# Tuning a minibinder against a ring-hydroxylating dioxygenase beta subunit

The starting design is a helical minibinder of 83 residues, set against the ring-hydroxylating dioxygenase subunit beta from Pseudomonadota. Every structure and outcome here is computed rather than measured, and real binding may differ.

Target sequence: MNMSNVTERITVAQARQLIADYTYTIDDGVLSDWPTYFTEPCIYRITTRQNEEMIMPLSIMLCDNQAMLYDRVEAIEKANIFEPHYYRHVLSDSKVLEMDDESVHMETGFTCVRTMLDGRVTLFATGRYSDHIVLEKGRCLFRSRKVVLDSSKVDTLIAIPL

Starting design: SLHQFLLEMLHQHFYQGEIDHADELFEEAKKLDIGDEDAINAFFDKVIKIIENSDSPEKAKLLKEAKNIRKLAFVLREIQLRR

Predicted complex (target, then binder):
């Protein structure tokens, strides 16, 4: 306990690398790796700007442990409900809101573009990540990631992670 | 959990589809027995019928989404029952 607290410090560069690695994992479709970016316990939440303003308890998606993340991946892969497509997230610079030796809270804007097999390119989603990132044994992991979508209506069923 | 998934999906449809009877569906979803396949199918048949009878301009989209949600729900059910 005390050795970790004294000698190892989280850096913004490490937190940004975590965000980049996560984003490429999702965009590359390697969903089996998605849960490995989180601590246990963890929280992954998708909600909307309207829900946040109204302080509503329900989310579009809520996983509050690693097992739930793995279950979502298995469900997505087995249900086979998606046409072939690619996502591409374009991220803003991350804003550091709060930081200590062991953790950082960051906000990052994003735009997600969806490209279909026929070449059609559409704007899928825009929003903001609100992240609580910690350092565990030399590796940055999400303690929590909250995805706040800009639209209160979403044109496509959201079942895959963002 | 299947119940959490269903509540999340009903919440999303409530915002997008302006579906009447959403509160009733929320309460039914909370009470579903995950071991009772017929009850779950009846729940989704009810959801689809409500969408079909609605005045929503997005009816076709909502019906497609309900069918996809049903597929996901049954896979999640199988995962949960395995434990």
């Amino acid at each position: 306990m005390n050795m970790s607290n004294v000698t190892e410090r989280i850096t913004v560069a490490q937190a940004r690398q975590l965000i980049a690695d996560y984003t490429y994992t999702i965009d590359d479709g390697v969903l089996s790796d998605w849960p490995t970016y989180f601590t246990e316990p963890c929280i992954y939440r998708i909600t909307t700007r309207q829900n946040e303003e109204m302080i509503m308890p329900l989310s579009i998606m809520l996983c509050d442990n690693q097992a739930m993340l793995y279950d979502r991946v298995e469900a997505i892969e087995k249900a086979n409900i998606f046409e072939p497509h690619y996502y591409r997230h374009v991220l803003s610079d991350s804003k550091v809101l709060e930081m200590d030796d062991e953790s950082v809270h960051m906000e990052t804007g994003f735009t997600c573009v969806r490209t279909m097999l026929d070449g059609r390119v559409t704007l899928f989603a825009t929003g903001r990540y609100s992240d609580h990132i910690v350092l565990e044994k030399g590796r940055c992991l999400f303690r929590s990631r909250k995805v706040v979508l800009d639209s209160s209506k979403v044109d496509t069923l959201i079942a895959i992670p963002l | 959990s299947l119940h959490q998934f269903l509540l999340e999906m009903l919440h999303q449809h409530f915002y997008q589809g302006e579906i009447d009877h959403a509160d009733e569906l929320f309460e039914e979803a909370k009470k579903l027995d995950i071991g009772d396949e017929d009850a779950i199918n009846a729940f989704f048949d009810k959801v689809i019928k409500i969408i079909e009878n609605s005045d929503s301009p997005e009816k076709a989209k909502l019906l497609k989404e309900a069918k996809n949600i049903r597929k996901l729900a049954f896979v999640l059910r199988e995962i949960q029952l395995r434990r």

The binder meets the target mainly through helices 1 and 4. Helix 1 lies along the target's L58 to L62, where binder E8 also reaches target R72. Helix 4 runs from the loop around target L157, past target I81, to the target helix spanning D71 to A79. All substitutions are in the binder, and each mutant is made from and compared with the running best, initially the starting design.

## Helix 1 and its surroundings

Q: Would you expect H11Q+A42E to help this binder engage the target?

A: No, predicted engagement seems unaffected. H11 rests against target L58, and Q11 keeps that contact while adding a hydrogen bond to its backbone, with no evident benefit. Position 42, in helix 3, stays clear of the target.

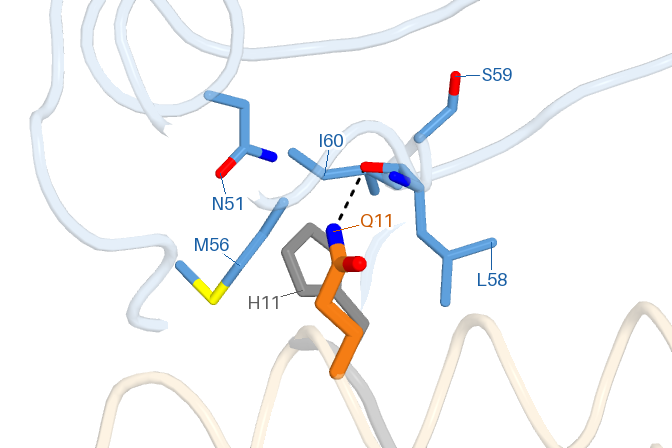
H11Q beside target L58, S59 and I60, with the old side chain gray, the new one orange and target residues blue. In every panel, a dashed line is a polar contact in that particular model; the text counts only contacts that most of the models share.

Q: What do you predict for target engagement after Q4K+E8R+M9L?

A: Probably weaker engagement. E8 packs against target I60 and M61, hydrogen-bonds to the backbone of target L62 and forms a salt bridge with target R72. R8 trades all this for contact with target S59, and its positive charge plausibly suits the site poorly. L9 keeps the contact with target L157 and adds target I60, while K4 loses a faint touch on target L62.

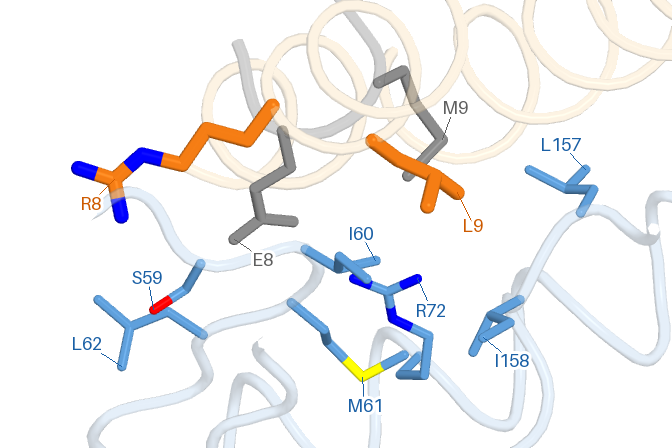
E8R and M9L with target S59 to L62, R72 and L157.

Q: What is your verdict on H11G+D55N: a help, a hindrance or neither?

A: Neither, by the prediction. Glycine gives up the packing of H11 against target L58, and loop position 55 makes no lasting contact in either form. Together with H11Q, this suggests that little depends on the side chain at 11.

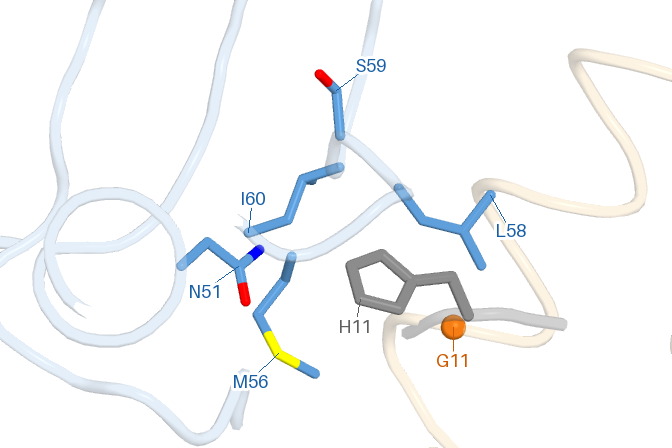
H11G near target L58, S59 and I60.

Q: Should E8N+L76I help the binder engage?

A: No, it is expected to hinder engagement. The shorter, neutral N8 hydrogen-bonds to the backbone of target S59 and I60, but loses target L62 and R72. In helix 4, L76 lies against target D71 and A75, whereas the beta-branched I76 only grazes that alanine. Either loss could matter.

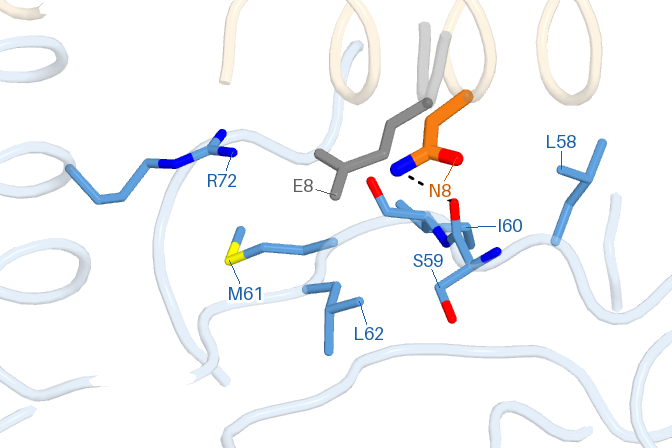
E8N with target S59, I60, L62 and R72.

Q: What consequence would you predict for F5R+E65D?

A: Probably weaker engagement. F5 only brushes target R72, while R5 presses against it, bringing like charges together. E65 packs on target L157 and hydrogen-bonds to its backbone, but D65, one carbon shorter, scarcely reaches it. Both repulsion and lost reach are plausible costs.

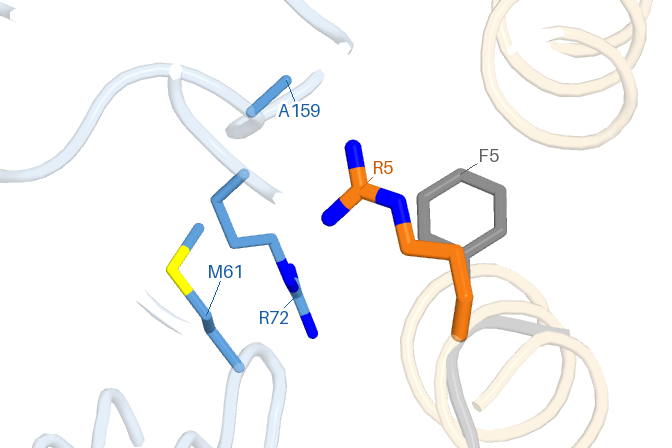
F5R with target M61, R72 and A159.

Q: Is H21G+D36S+L62N a help, a hindrance or neither?

A: Neither, in the model. Binder positions 21 and 36 lie in loops and 62 in helix 4, and none holds a contact before or after. Binder Q12 gains a hydrogen bond to the backbone of target T156, without apparent effect.

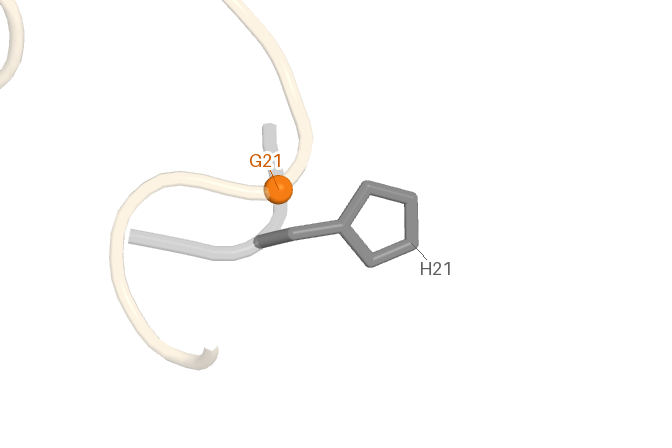
H21G, with no target residue near enough to draw.

Q: Would you expect E8H+Q12E+E18K to aid engagement?

A: No, it should hinder it. H8 retains only the packing on target I60. Q12 lightly touches target I60 and the loop around target L157, whereas E12 settles against target S152. K18 moves closer to target K153, another positive side chain. The lost polar contacts at 8 are a likely contributor.

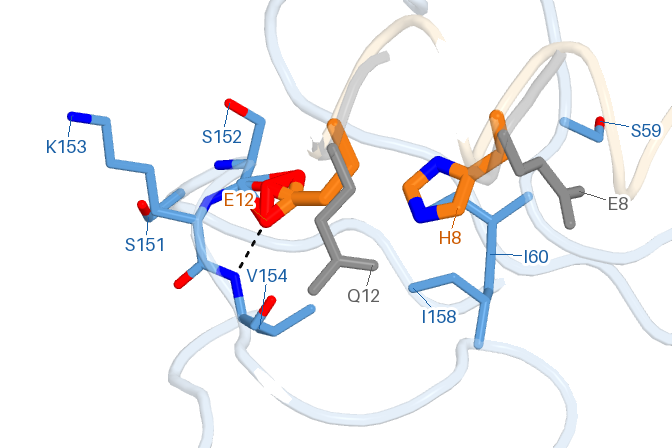
E8H and Q12E with target I60, S152 and I158, the old binder laid onto the new pose.

Q: How do you predict E8L+E65Q will affect engagement?

A: It probably weakens it. L8 packs along target L58 to M61, but a hydrocarbon side chain can supply neither the hydrogen bond nor the salt bridge of E8. Q65 leaves target L157 for T156, losing its own backbone hydrogen bond. Broader packing apparently cannot cover these losses.

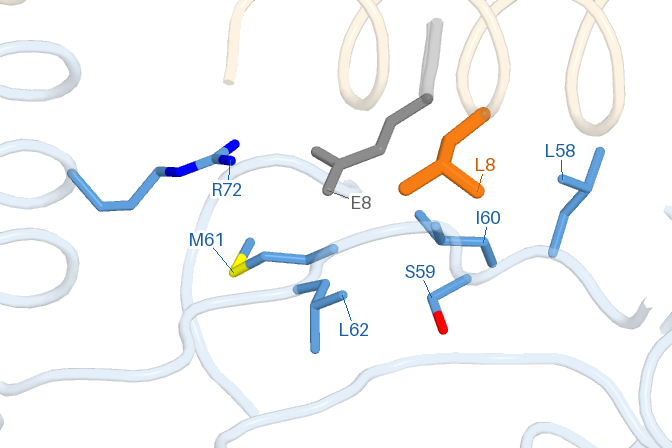
E8L with target L58 to L62 and R72.

## Helix 4 and the target's helix

Q: What is your verdict on Y15M+L72R?

A: A predicted hindrance. L72 sits on a hydrophobic patch formed by target A75, A79 and I81. R72 in the binder keeps the alanines and reaches target A159, but loses target I81, and its charge may be ill suited to such a patch. Y15 has no lasting contact, and M15 merely skims target S152.

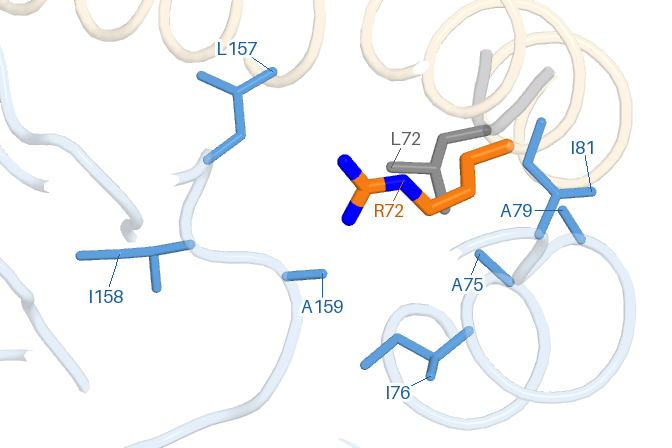
L72R with target A75, A79, I81 and A159.

Q: Would you expect Y15H+E58Q+L76Y to help?

A: Yes, it should help, and this mutant becomes the running best. Y76 keeps the leucine's contacts with target D71 and A75, and its larger ring also reaches target R72. Position 15 in helix 1 and loop position 58 have no steady contact before or after. The visible gain is at 76, but with the three changed together, none can claim the credit.

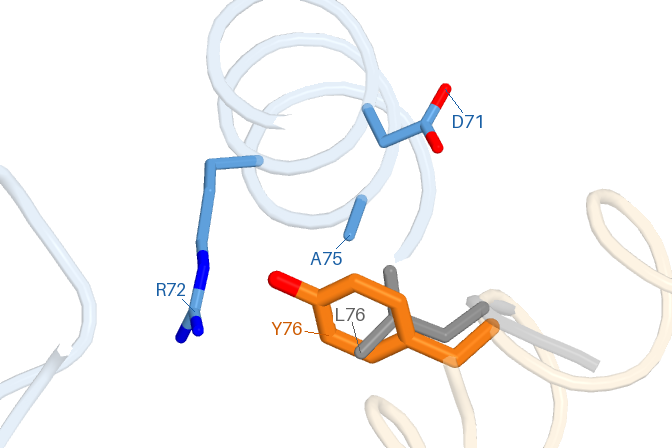
L76Y with target D71, R72 and A75.

Q: What do you predict for F5E+K61Q+I79E?

A: Probably much weaker engagement, and the model cannot place the binder reliably. Beforehand, F5 brushes target R72, K61 packs on target D155 and hydrogen-bonds to its backbone, and I79 lies against target D71 and E74. A glutamate beside those two acids could be repelled, but without a trustworthy pose this is conjecture.

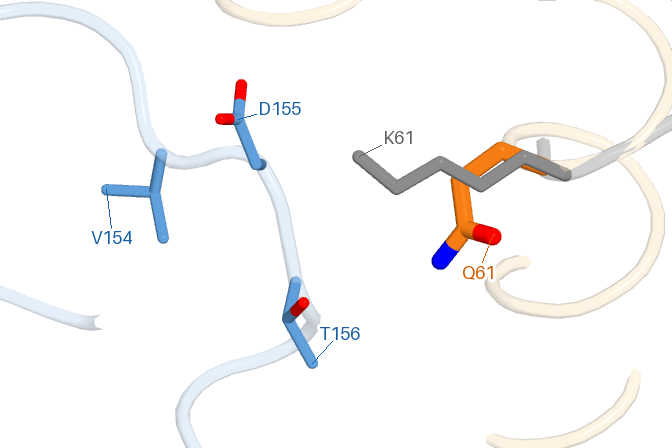
K61Q near target V154, D155 and T156, the mutant laid onto the earlier design's pose.

Q: Does K61M+L72I+R83Y help, hinder or do neither?

A: It is predicted to hinder. M61 loses the hydrogen bond to target D155 and hardly touches it. I72 keeps target A79 and I81 but lets go of target A75 and I76. Y83 cannot replace the salt bridge from R83 to target D71. Each substitution sheds something, so the cost may be shared.

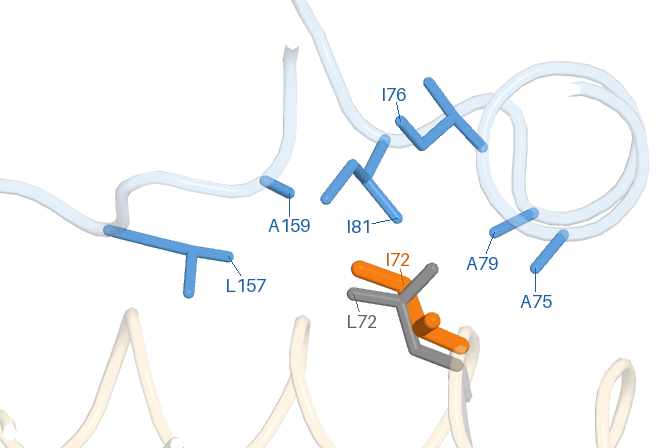
L72I with target A75, I76, A79 and I81.

Q: Should I51V+Q58E improve engagement?

A: No, computed engagement seems unchanged. The restored E58 forms a salt bridge with target K153 that Q58 lacks, and position 51 in helix 3 stays off the interface. An exposed charge pair may be worth little, since water competes for both partners.

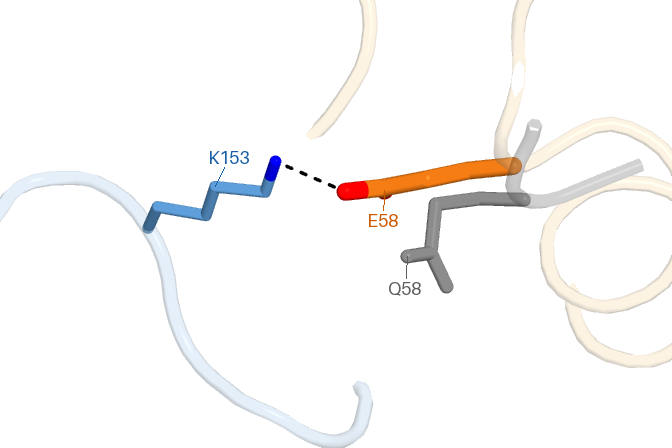
Q58E with target K153.

Q: What consequence do you predict for D36S+Y76L?

A: Probably stronger engagement, making this the running best, with H15 and Q58 retained. Y76 covers target D71, R72 and A75, while L76 only grazes the alanine. However, binder L2 now packs on target D71, and binder F5 on target R72 and A75, so the smaller side chain may let helix 1 settle closer. Binder M9 and K61 lose their packing on target L157 and D155, respectively. S36 makes no contact, and its share is unknown.

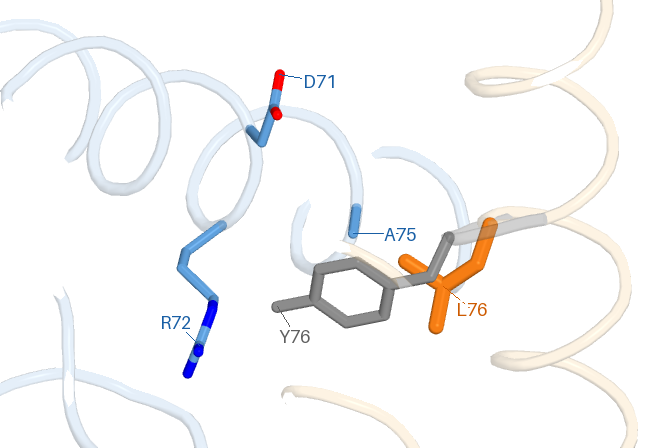
Y76L with target D71, R72 and A75.

## The periphery and the strand contact

Q: What is your verdict on F43Y+I51V?

A: Neither help nor hindrance is predicted. Both are conservative changes in helix 3, and neither position engages the target before or after. A salt bridge appears between binder E18 and target K153, and pairing with that lysine again brings no clear gain.

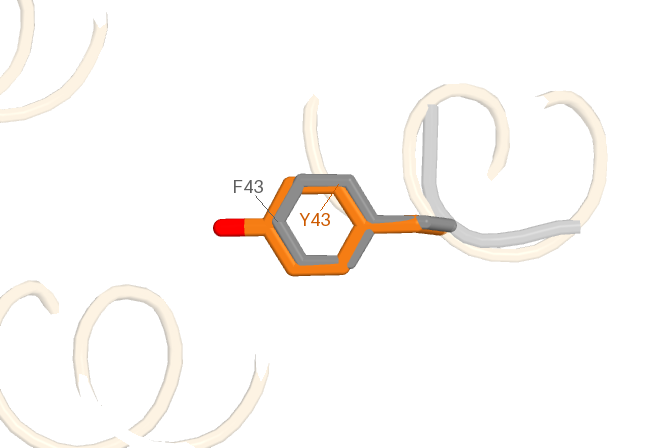
F43Y, with no target residue close enough to show.

Q: Would you expect E8Q+F26Y+R82H to help engagement?

A: No, it should hinder it. Q8 preserves the packing on target I60 and M61 and the bond to the target L62 backbone, but meets target R72 with a hydrogen bond instead of a salt bridge. H82 loses the salt bridge from R82 to target E74, though it also removes a like charge near target K78. Position 26 in helix 2 grazes target L58 either way. The lost charge pairs are the likeliest explanation.

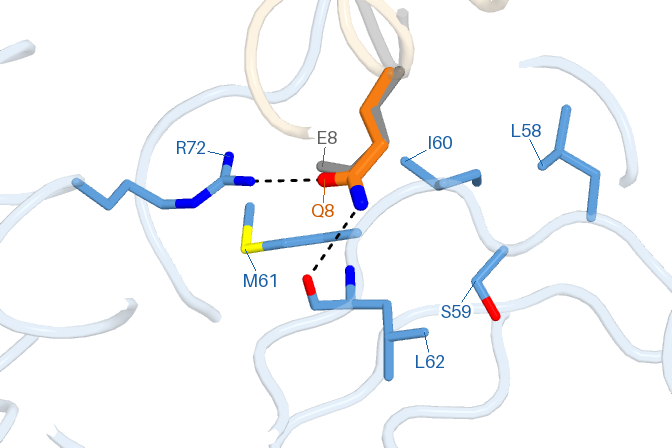
E8Q with target I60, M61, L62 and R72.

Q: What do you predict for H15Y+I51V?

A: Probably much weaker engagement. Neither position has a steady contact in either form, yet binder L2 and F5 lose their packing on the target helix, while binder Q12 and H13 pick up target V154 and L157. Since I51V appears in two mutants with little effect, suspicion falls on restoring Y15. Direct contacts do not explain why that would matter.

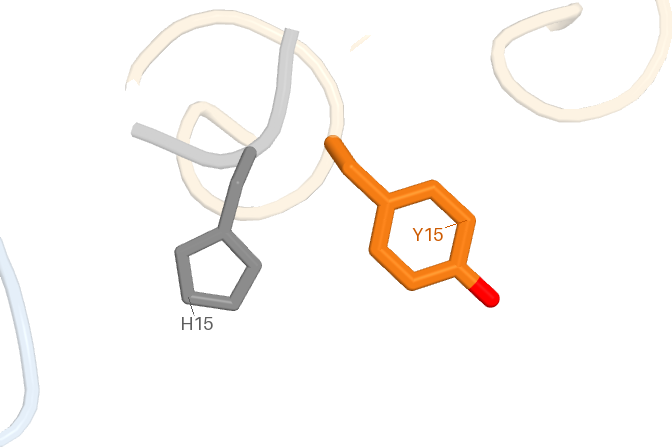
H15Y, with no target residue within drawing range.

Q: Is E8I+K64N+K71W a help, a hindrance or neither?

A: A large hindrance, according to the model. I8 still packs on target I60 and M61 but makes no polar contacts, and N64 loses the salt bridge from K64 to target E83. W71 keeps the lysine's contact with target I81 and adds packing and a backbone hydrogen bond at target A79. Binder N68, however, loses its bond to the target I81 backbone. The polar losses seem to outweigh what tryptophan adds.

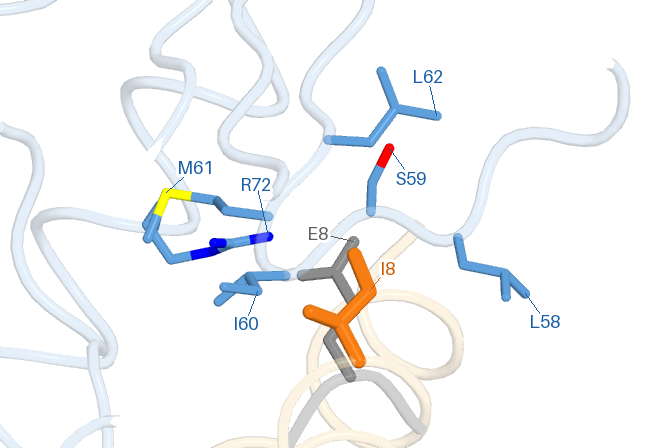
E8I with target I60, M61, L62 and R72.

## What this target wants

The best design overall is the D36S+Y76L mutant, which differs from the start by Y15H+D36S+E58Q. It is predicted to engage far better than the start, with a confidently modelled interface, although none of these three residues makes a steady target contact.

Best design: SLHQFLLEMLHQHFHQGEIDHADELFEEAKKLDIGSEDAINAFFDKVIKIIENSDSPQKAKLLKEAKNIRKLAFVLREIQLRR

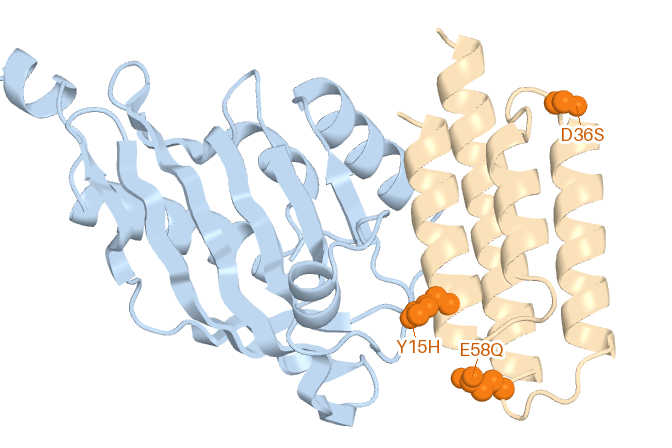
The whole final complex, with the target pale blue, the binder pale orange and side chains that differ from the start as orange spheres.

On helix 1, the predictions favor glutamate at 8, which combines packing on target I60 and M61, a hydrogen bond to the target L62 backbone and a salt bridge with target R72. Every mutant replacing it fares worse, though each carries other substitutions too. Nearby, hydrophobic L2 and F5 lie on the target helix, and M9 and Q12 meet target I158. Histidine seems preferable to tyrosine at 15, for reasons the contacts leave open.

On helix 4, the predictions favor hydrophobic I69, L72, V75 and I79 against target L157 and the surface around target A75, with leucine at 76. Around them, E65 reaches target L157 and N68 bonds to the target I81 backbone. Positive K64, R82 and R83 pair with target E83, E74 and D71, respectively.

The modelled results argue against giving up these charge pairs for extra packing, shortening E65, placing charge at 72, or putting like charges beside target R72, D71 or E74. Position 11 and much of helix 3 tested here appear tolerant, and salt bridges to target K153 bring no predicted gain.